# Substitution by substitution: a minibinder for an RRF2 family protein

The target, an RRF2 family protein: MQIPSRFTIATHMLIIIALEGKESKVTSDFLAASVGVNPVIIRKILSQLKKAELISVARGTGGTEIVKDLKDISLLDVYQAVECLGKTGQLFSFHDNPNPNCPVGAHIHDVLDQKLERIQLTMEAELGQTSLEKVVADAESQMKD

The starting binder, 76 residues long: SPFYDSLRRNANNRFLRMLLGLPTEELFFPVMRTIAHQARSPALRRRFRARIERLFGEREYREFMEVLREFERAEQ

Structure prediction before any mutation:
């Protein structure tokens, strides 16, 4: 079973905070209702975004605010705040015990490792080129249709 | 770019050669800028270091970081 993507949930939450936060407090209950996920997941992601210094969360039933200029937050910043790549930070999990007595198993790391790292670096760079400002603007554009 | 052209001619660092193998110069620079941005965070730098050292070794990582600093200066 795969947990729904924390990245897309976090991005959805940040769009709401950016757009609705100007008019009223954005609470965790409001976020959970809009995103359509368990409030435990919302609270976990809020904690991660706060730890990454992307948001502030008022005590109690207070609201959530983005604490950086939207143009200075990239999709990579969001991804890095909420991703669960473990201690190594690798995008792709590698199976633990390739058989060293098989020629393919003995060499599979040499074959794949650099390719996977290049893919990860390219994916990270692509995320880094899209600002939250652009994402919020695109959301606003879609809402006017 | 003079910086990019110099690296393509002269760099023998294995990790840097991998990055220079990206299809275009226009992919290389965003990757370098992204690594530089992430390296400002100690936690992200440690993860990056671990990934690169595992694949290429400590010497390759240290040499790359010197190039990254030169890149950052050239970008200013």

The site lies mainly along a target helix that presents acidic D113, E117, E124 and E126 alongside Q114, R118 and nonpolar L121 and A125. It also takes in the target's helical L76, D77 and Q80 and its loop from K87 to Q90. The binder faces this surface with helices 2, 3 and 4.

All structures and outcomes here come from computational prediction, and none has been measured. Each mutant is built on the current lead, the best design so far, and compared with it. Residues belong to the binder unless identified as the target's.

## 1. L19→Y

Problem: L19, in helix 2, only grazes target L121. What does a tyrosine do here?

Solution: Predicted binding is sharply reduced, and the mutant has no reliable placement on the target. The larger ring may not fit, though there are no contacts to confirm this.

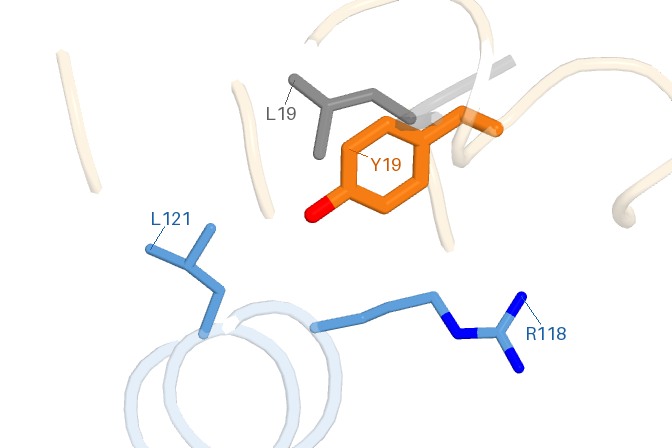
L19→Y beside target R118 and L121, with the old side chain in gray, the new one in orange and target residues in blue. The close-ups each come from a single predicted structure, whose polar contacts are dashed; the text counts only contacts that most of the models share.

## 2. R51→T

Problem: R51, in helix 4, lies against target G89 and Q90 and forms salt bridges with target E117 and E124. How does threonine compare?

Solution: The mutant ranks worse. T51 still touches target E117 but loses the loop contacts and the salt bridges, the likely cost of being short and uncharged.

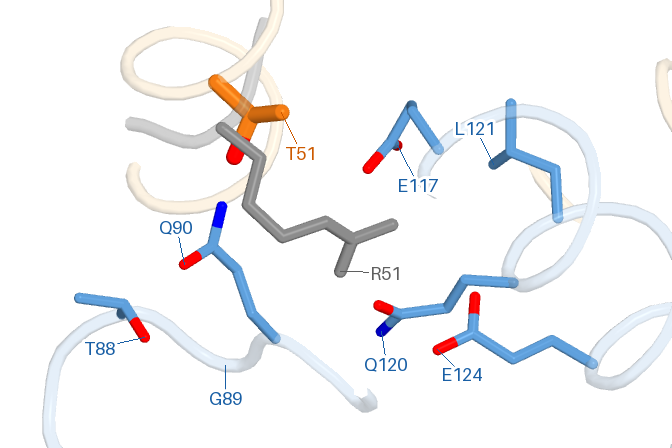
R51→T with target G89, Q90, E117 and E124.

## 3. L19→F, P30→Y, T34→V

Problem: L19 brushes target L121. In helix 3, P30 meets target Q129, and T34 rests on target E124 and A125. What follows from changing all three?

Solution: The mutant underperforms badly in silico, with no trustworthy binding geometry. A ring at position 19 is again a suspect, but the substitutions cannot be separated.

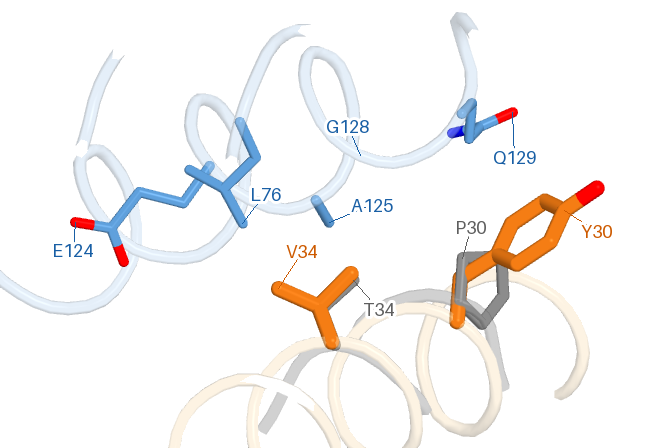
T34→V and P30→Y near target E124, A125 and Q129.

## 4. R51→L

Problem: R51 pairs its charge with target E117 and E124. What happens with nonpolar leucine?

Solution: Predicted affinity decreases steeply, and the binder's position becomes uncertain. Together with threonine, this suggests that the acidic patch needs a long, positive partner. The contacts do not show why leucine costs more.

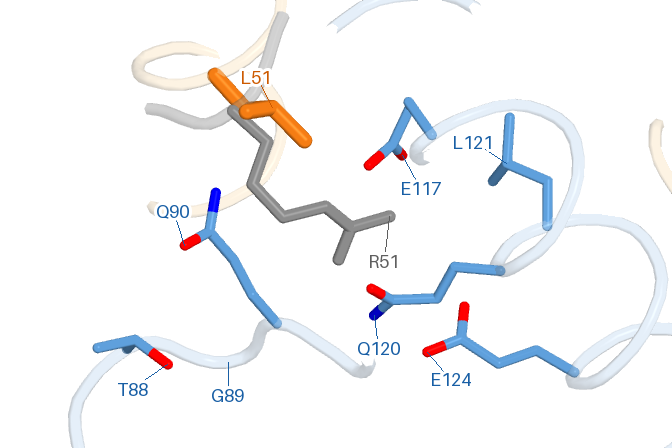
R51→L with target E117, Q120, L121 and E124.

## 5. Q38→R

Problem: Q38, in helix 3, sits against target L76. What is the effect of a positive charge here?

Solution: The substitution is predicted to destabilize the complex. R38 keeps the contact with target L76 and forms a salt bridge to target E124, while L22, L27 and V31 pick up target T122. However, H37 loses its hydrogen bond to target D77 and R54 its salt bridge to target D113, which may outweigh those gains.

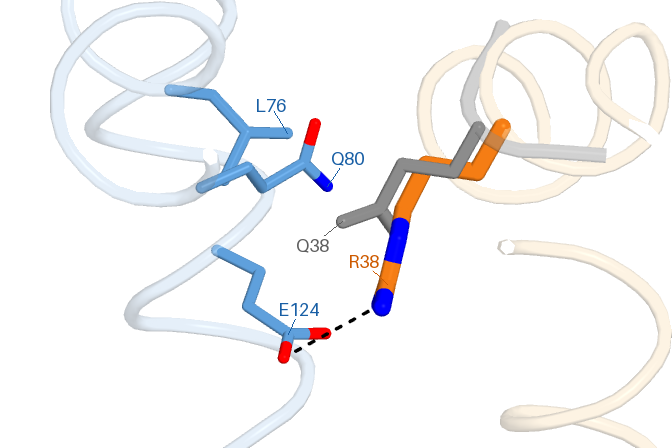
Q38→R with target L76, Q80 and E124.

## 6. P30→W

Problem: P30 touches target Q129 at one end of the site. How does tryptophan fare there?

Solution: Predicted binding is reduced. W30 reaches target A125 as well as Q129, so the contacts alone do not explain the drop. Perhaps much of the ring stays exposed at this polar edge.

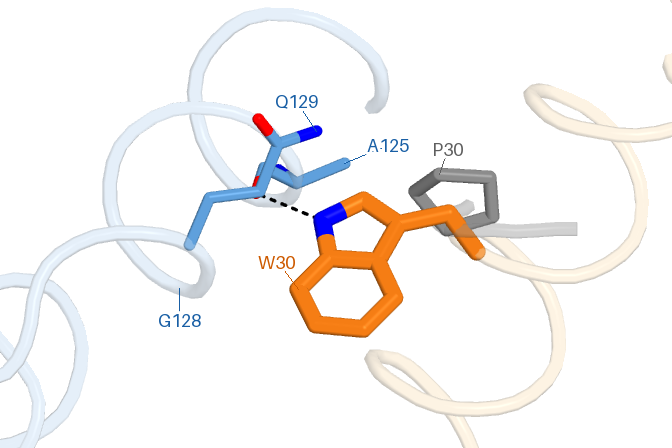
P30→W beside target A125 and Q129.

## 7. H37→N, I52→K, L55→H

Problem: H37, in helix 3, hydrogen-bonds to target D77. In helix 4, I52 skims target E117, and L55 lies on target D113 and E117. What do these replacements do together?

Solution: The mutant ranks far worse and yields no dependable complex. Replacing nonpolar I52 and L55 may unsettle the packing of helix 4, but no single substitution can be blamed.

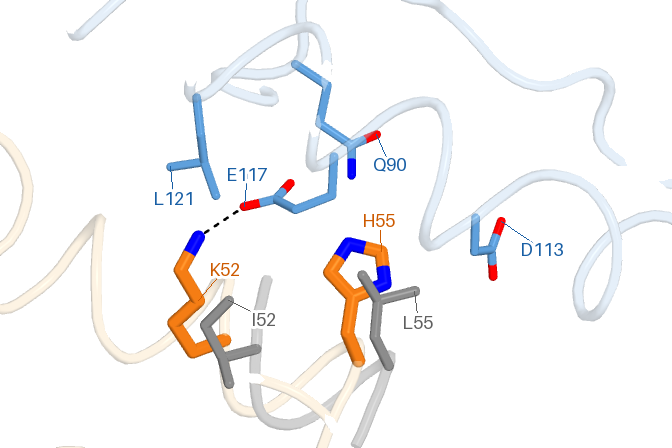
L55→H and I52→K near target D113, E117 and L121.

## 8. L55→R

Problem: L55 contacts target D113 and E117. How does arginine compare?

Solution: Predicted affinity increases, and this mutant replaces the starting design as the current lead. R55 keeps those contacts, adds target Q90 and L116, and forms a salt bridge with target E117. M18 and F56 also reach target E117, although R54 loses its bridge to target D113. A long, positive side chain probably complements this acidic surface better than leucine.

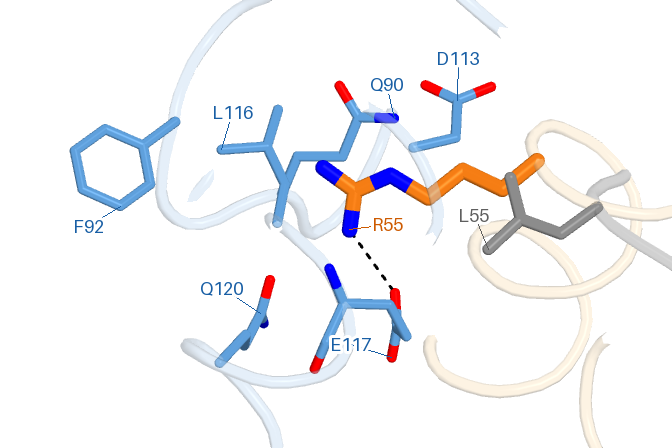
L55→R with target Q90, D113, L116 and E117.

## 9. P30→R

Problem: In the current lead, P30 makes only glancing contact with target A125 and Q129. What does arginine do here?

Solution: The mutant outperforms the lead in silico, so R30 is carried forward with R55. R30 lies against target Q129 and forms a salt bridge with target E126, while R55 gains one with target D113. Charge pairing plausibly supplies what the bulk of tryptophan could not.

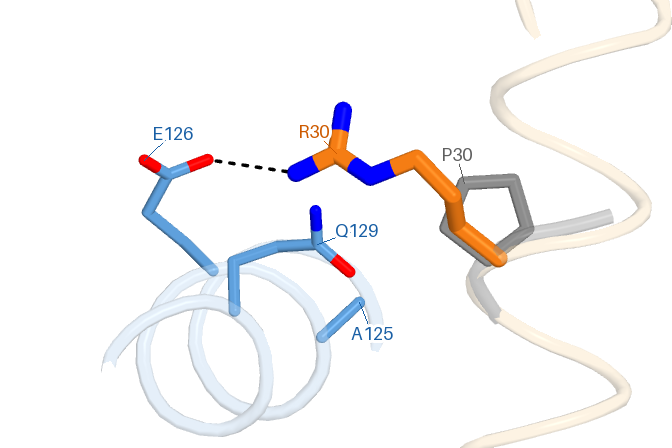
P30→R with target A125, E126 and Q129.

## 10. M18→R, I52→M, R55→V

Problem: M18, in helix 2, lies across target Q114, E117 and R118. I52 touches target E117, and R55 bridges to target D113 and E117. How does the triple mutant fare?

Solution: Predicted binding is greatly reduced. R18 finds no lasting contact, M52 hardly reaches target E117, and V55 touches the target without salt bridges. F15 also loses target L121. Lost charge pairing and repulsion between R18 and target R118 may both contribute.

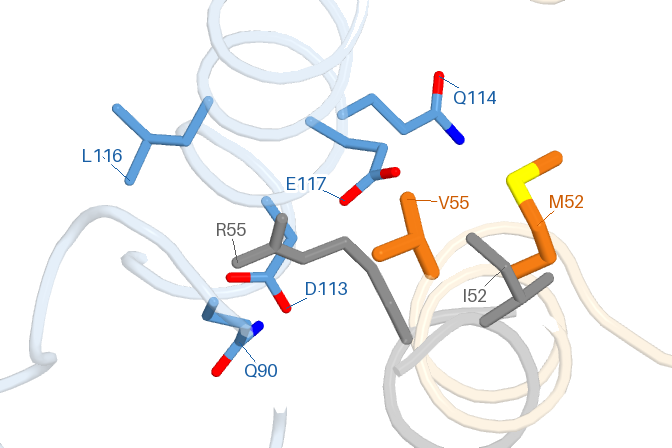
R55→V and I52→M near target D113, Q114 and E117.

## 11. M18→F

Problem: Flexible M18 spans target Q114, E117 and R118. What changes with an aromatic ring?

Solution: Predicted affinity decreases. F18 keeps these partners and adds target L121, but I52 and F56 come away from target E117. The rigid ring may make its extra contact at the expense of helix 4.

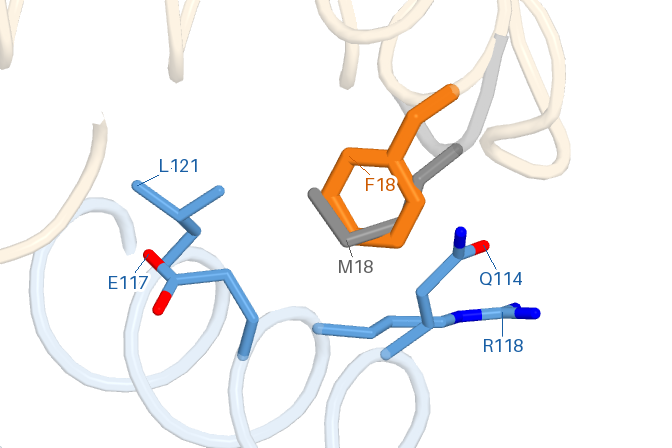
M18→F with target Q114, E117, R118 and L121.

## 12. L19→Y, T34→W, R55→N

Problem: L19 lies just within reach of target L121, T34 rests on target A125, and R55 pairs with target D113 and E117. What is the combined effect of replacing them?

Solution: The set is predicted to destabilize the complex severely, and no credible bound arrangement emerges. L19→Y was already damaging alone, and asparagine cannot form salt bridges, so both are plausible causes. The part played by W34 is unknown.

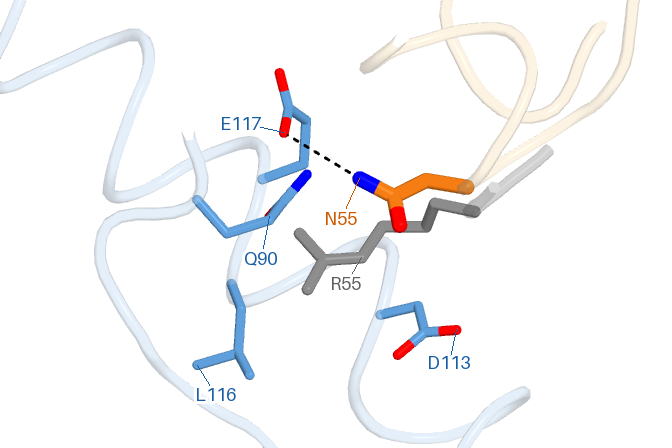
R55→N with target Q90, D113 and E117.

## 13. L44→N

Problem: L44, in helix 4, leans on target Q80. How does a small amide compare?

Solution: This mutant underperforms in silico. N44 scarcely meets target Q80, and R47 loses a hydrogen bond to that residue's backbone. This edge of the interface appears to loosen.

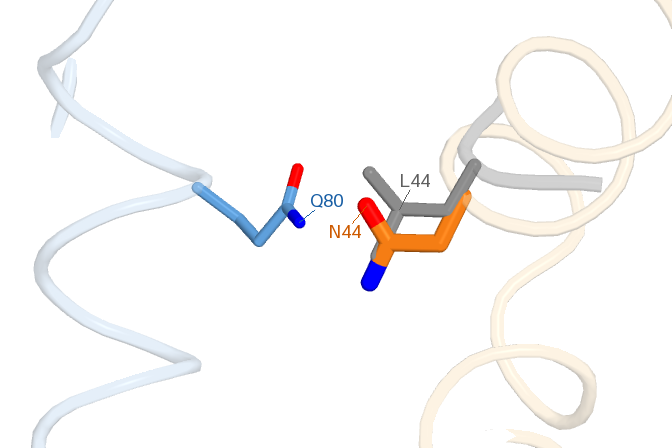
L44→N beside target Q80.

## 14. Q38→I, L44→N, A74→L

Problem: Q38 contacts target L76, L44 contacts target Q80, and A74, in helix 5, has no consistent target partner. What happens when all three change?

Solution: Predicted binding is improved, and all three substitutions join the current lead. I38 covers target L76 and Q80, and N44 now hydrogen-bonds to target Q80, although R47 again loses its backbone bond there. L74 makes no persistent target contact. Since L44→N alone ranked worse, context matters: I38 may help position target Q80 for N44, but neither I38 nor L74 is tested alone.

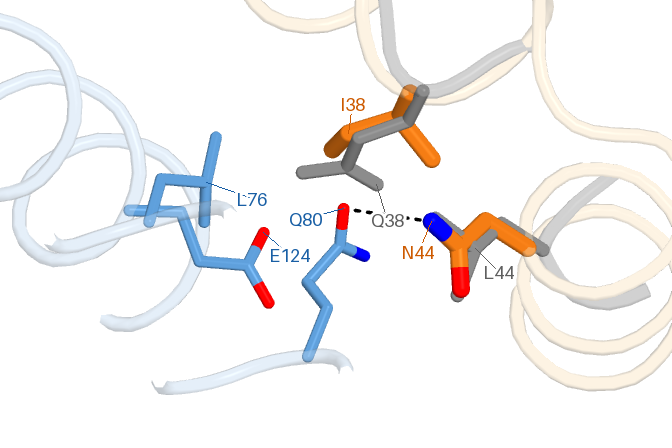
Q38→I and L44→N with target L76, Q80 and E124.

## 15. R55→M

Problem: R55 touches target Q90 and forms salt bridges with target D113 and E117. What does long but neutral methionine do?

Solution: The mutant ranks worse. M55 still lies on target D113 and E117, but the salt bridges vanish, and I52 and F56 lose target E117. R47 regains its bond to the backbone of target Q80. Length without charge seems insufficient at position 55.

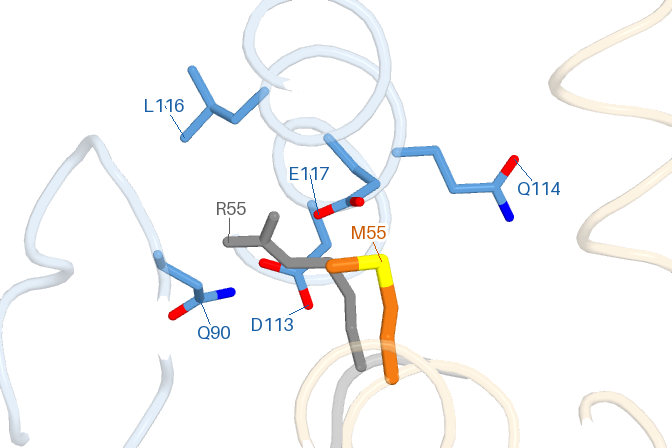
R55→M with target Q90, D113 and E117.

## 16. I38→Y

Problem: I38 sits against target L76 and Q80. How does tyrosine fare?

Solution: There is a large decrease in predicted affinity. Y38 keeps those contacts and adds a hydrogen bond to target E124, so the contacts offer no clear explanation. Both arginine and tyrosine at this position reach target E124, and they may crowd a residue already paired with R51.

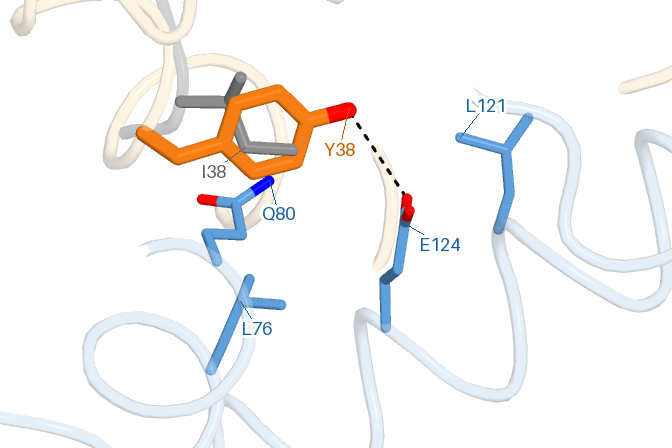
I38→Y with target L76, Q80 and E124.

## 17. L19→V

Problem: L19 makes marginal contact with target L121. What does the smaller valine do?

Solution: Predicted binding is essentially unchanged, and the lead keeps L19. V19 likewise grazes target L121, while F15 gains target E117 and V31 gains target L121. The position seems to tolerate a small aliphatic side chain much better than a ring.

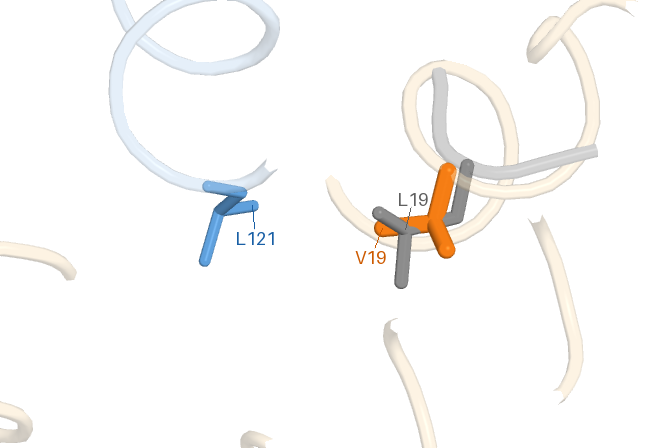
L19→V beside target L121.

## 18. R14→K

Problem: R14, in helix 2, lightly touches target Q114. How does lysine compare?

Solution: The two designs rank about equally, so R14 stays. K14 only brushes target D110 and Q114. Keeping the same charge at a peripheral position probably alters little.

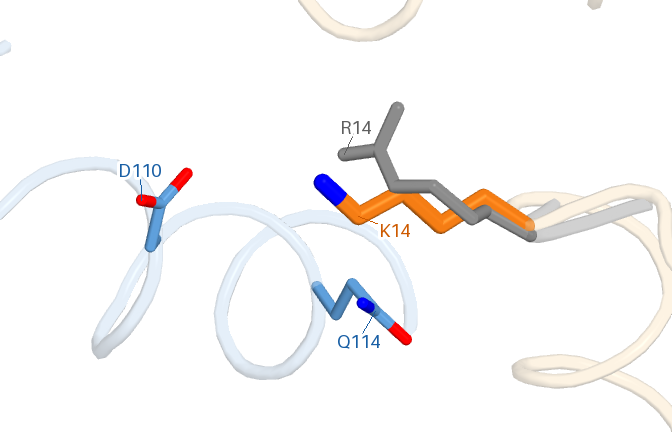
R14→K near target D110 and Q114.

## 19. L22→F

Problem: L22, in the loop after helix 2, rests on target R118. What is the effect of phenylalanine?

Solution: Predicted affinity holds roughly level, and the lead retains L22. F22 makes the same contact, and V31 gains target L121. Either nonpolar side chain apparently serves to cover target R118.

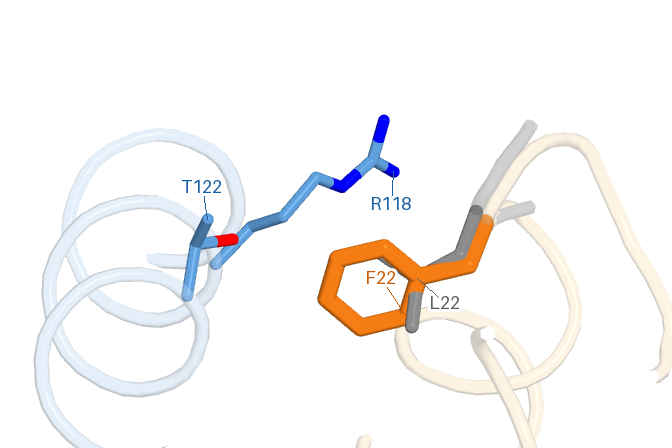
L22→F with target R118 and T122.

## The final design

The best design overall is mutant 14: SPFYDSLRRNANNRFLRMLLGLPTEELFFRVMRTIAHIARSPANRRRFRARIERRFGEREYREFMEVLREFERLEQ

It carries P30→R, Q38→I, L44→N, L55→R and A74→L. It ranks far better than the starting design, and its interface is predicted with confidence.

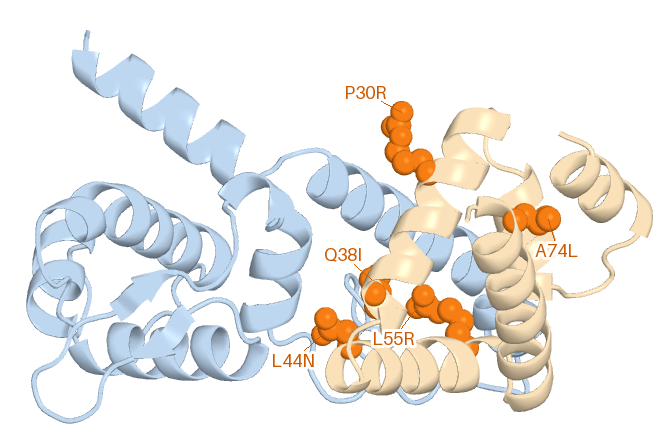
The whole final complex, with the target in pale blue, the binder in pale orange and the side chains that differ from the start as orange spheres.

## What this target wants from a binder

The predictions favor long, positive side chains facing the acidic helix: R51 for target E117 and E124, and R55 for target D113 and E117. Arginine is also favored at position 30, although in the final model it rests on target A125 and Q129 without the earlier salt bridge to target E126.

Nonpolar packing accompanies these charges. F15 and I35 cover target L121, flexible M18 spans target Q114, E117 and R118, and I52 and F56 meet target E117. Leucine or phenylalanine suits position 22. At the neighboring patch, H37 hydrogen-bonds to target D77, I38 covers target L76, and N44 hydrogen-bonds to target Q80, with I38 and N44 supported only as a set with L74.

The predictions disfavor neutral replacements for R51 or R55, the aromatic rings tried at positions 18, 19, 30 and 38, arginine at 38, and L44→N on its own. Several of these add a contact and still rank worse, so a new contact has to be judged together with its effect on the rest of the interface.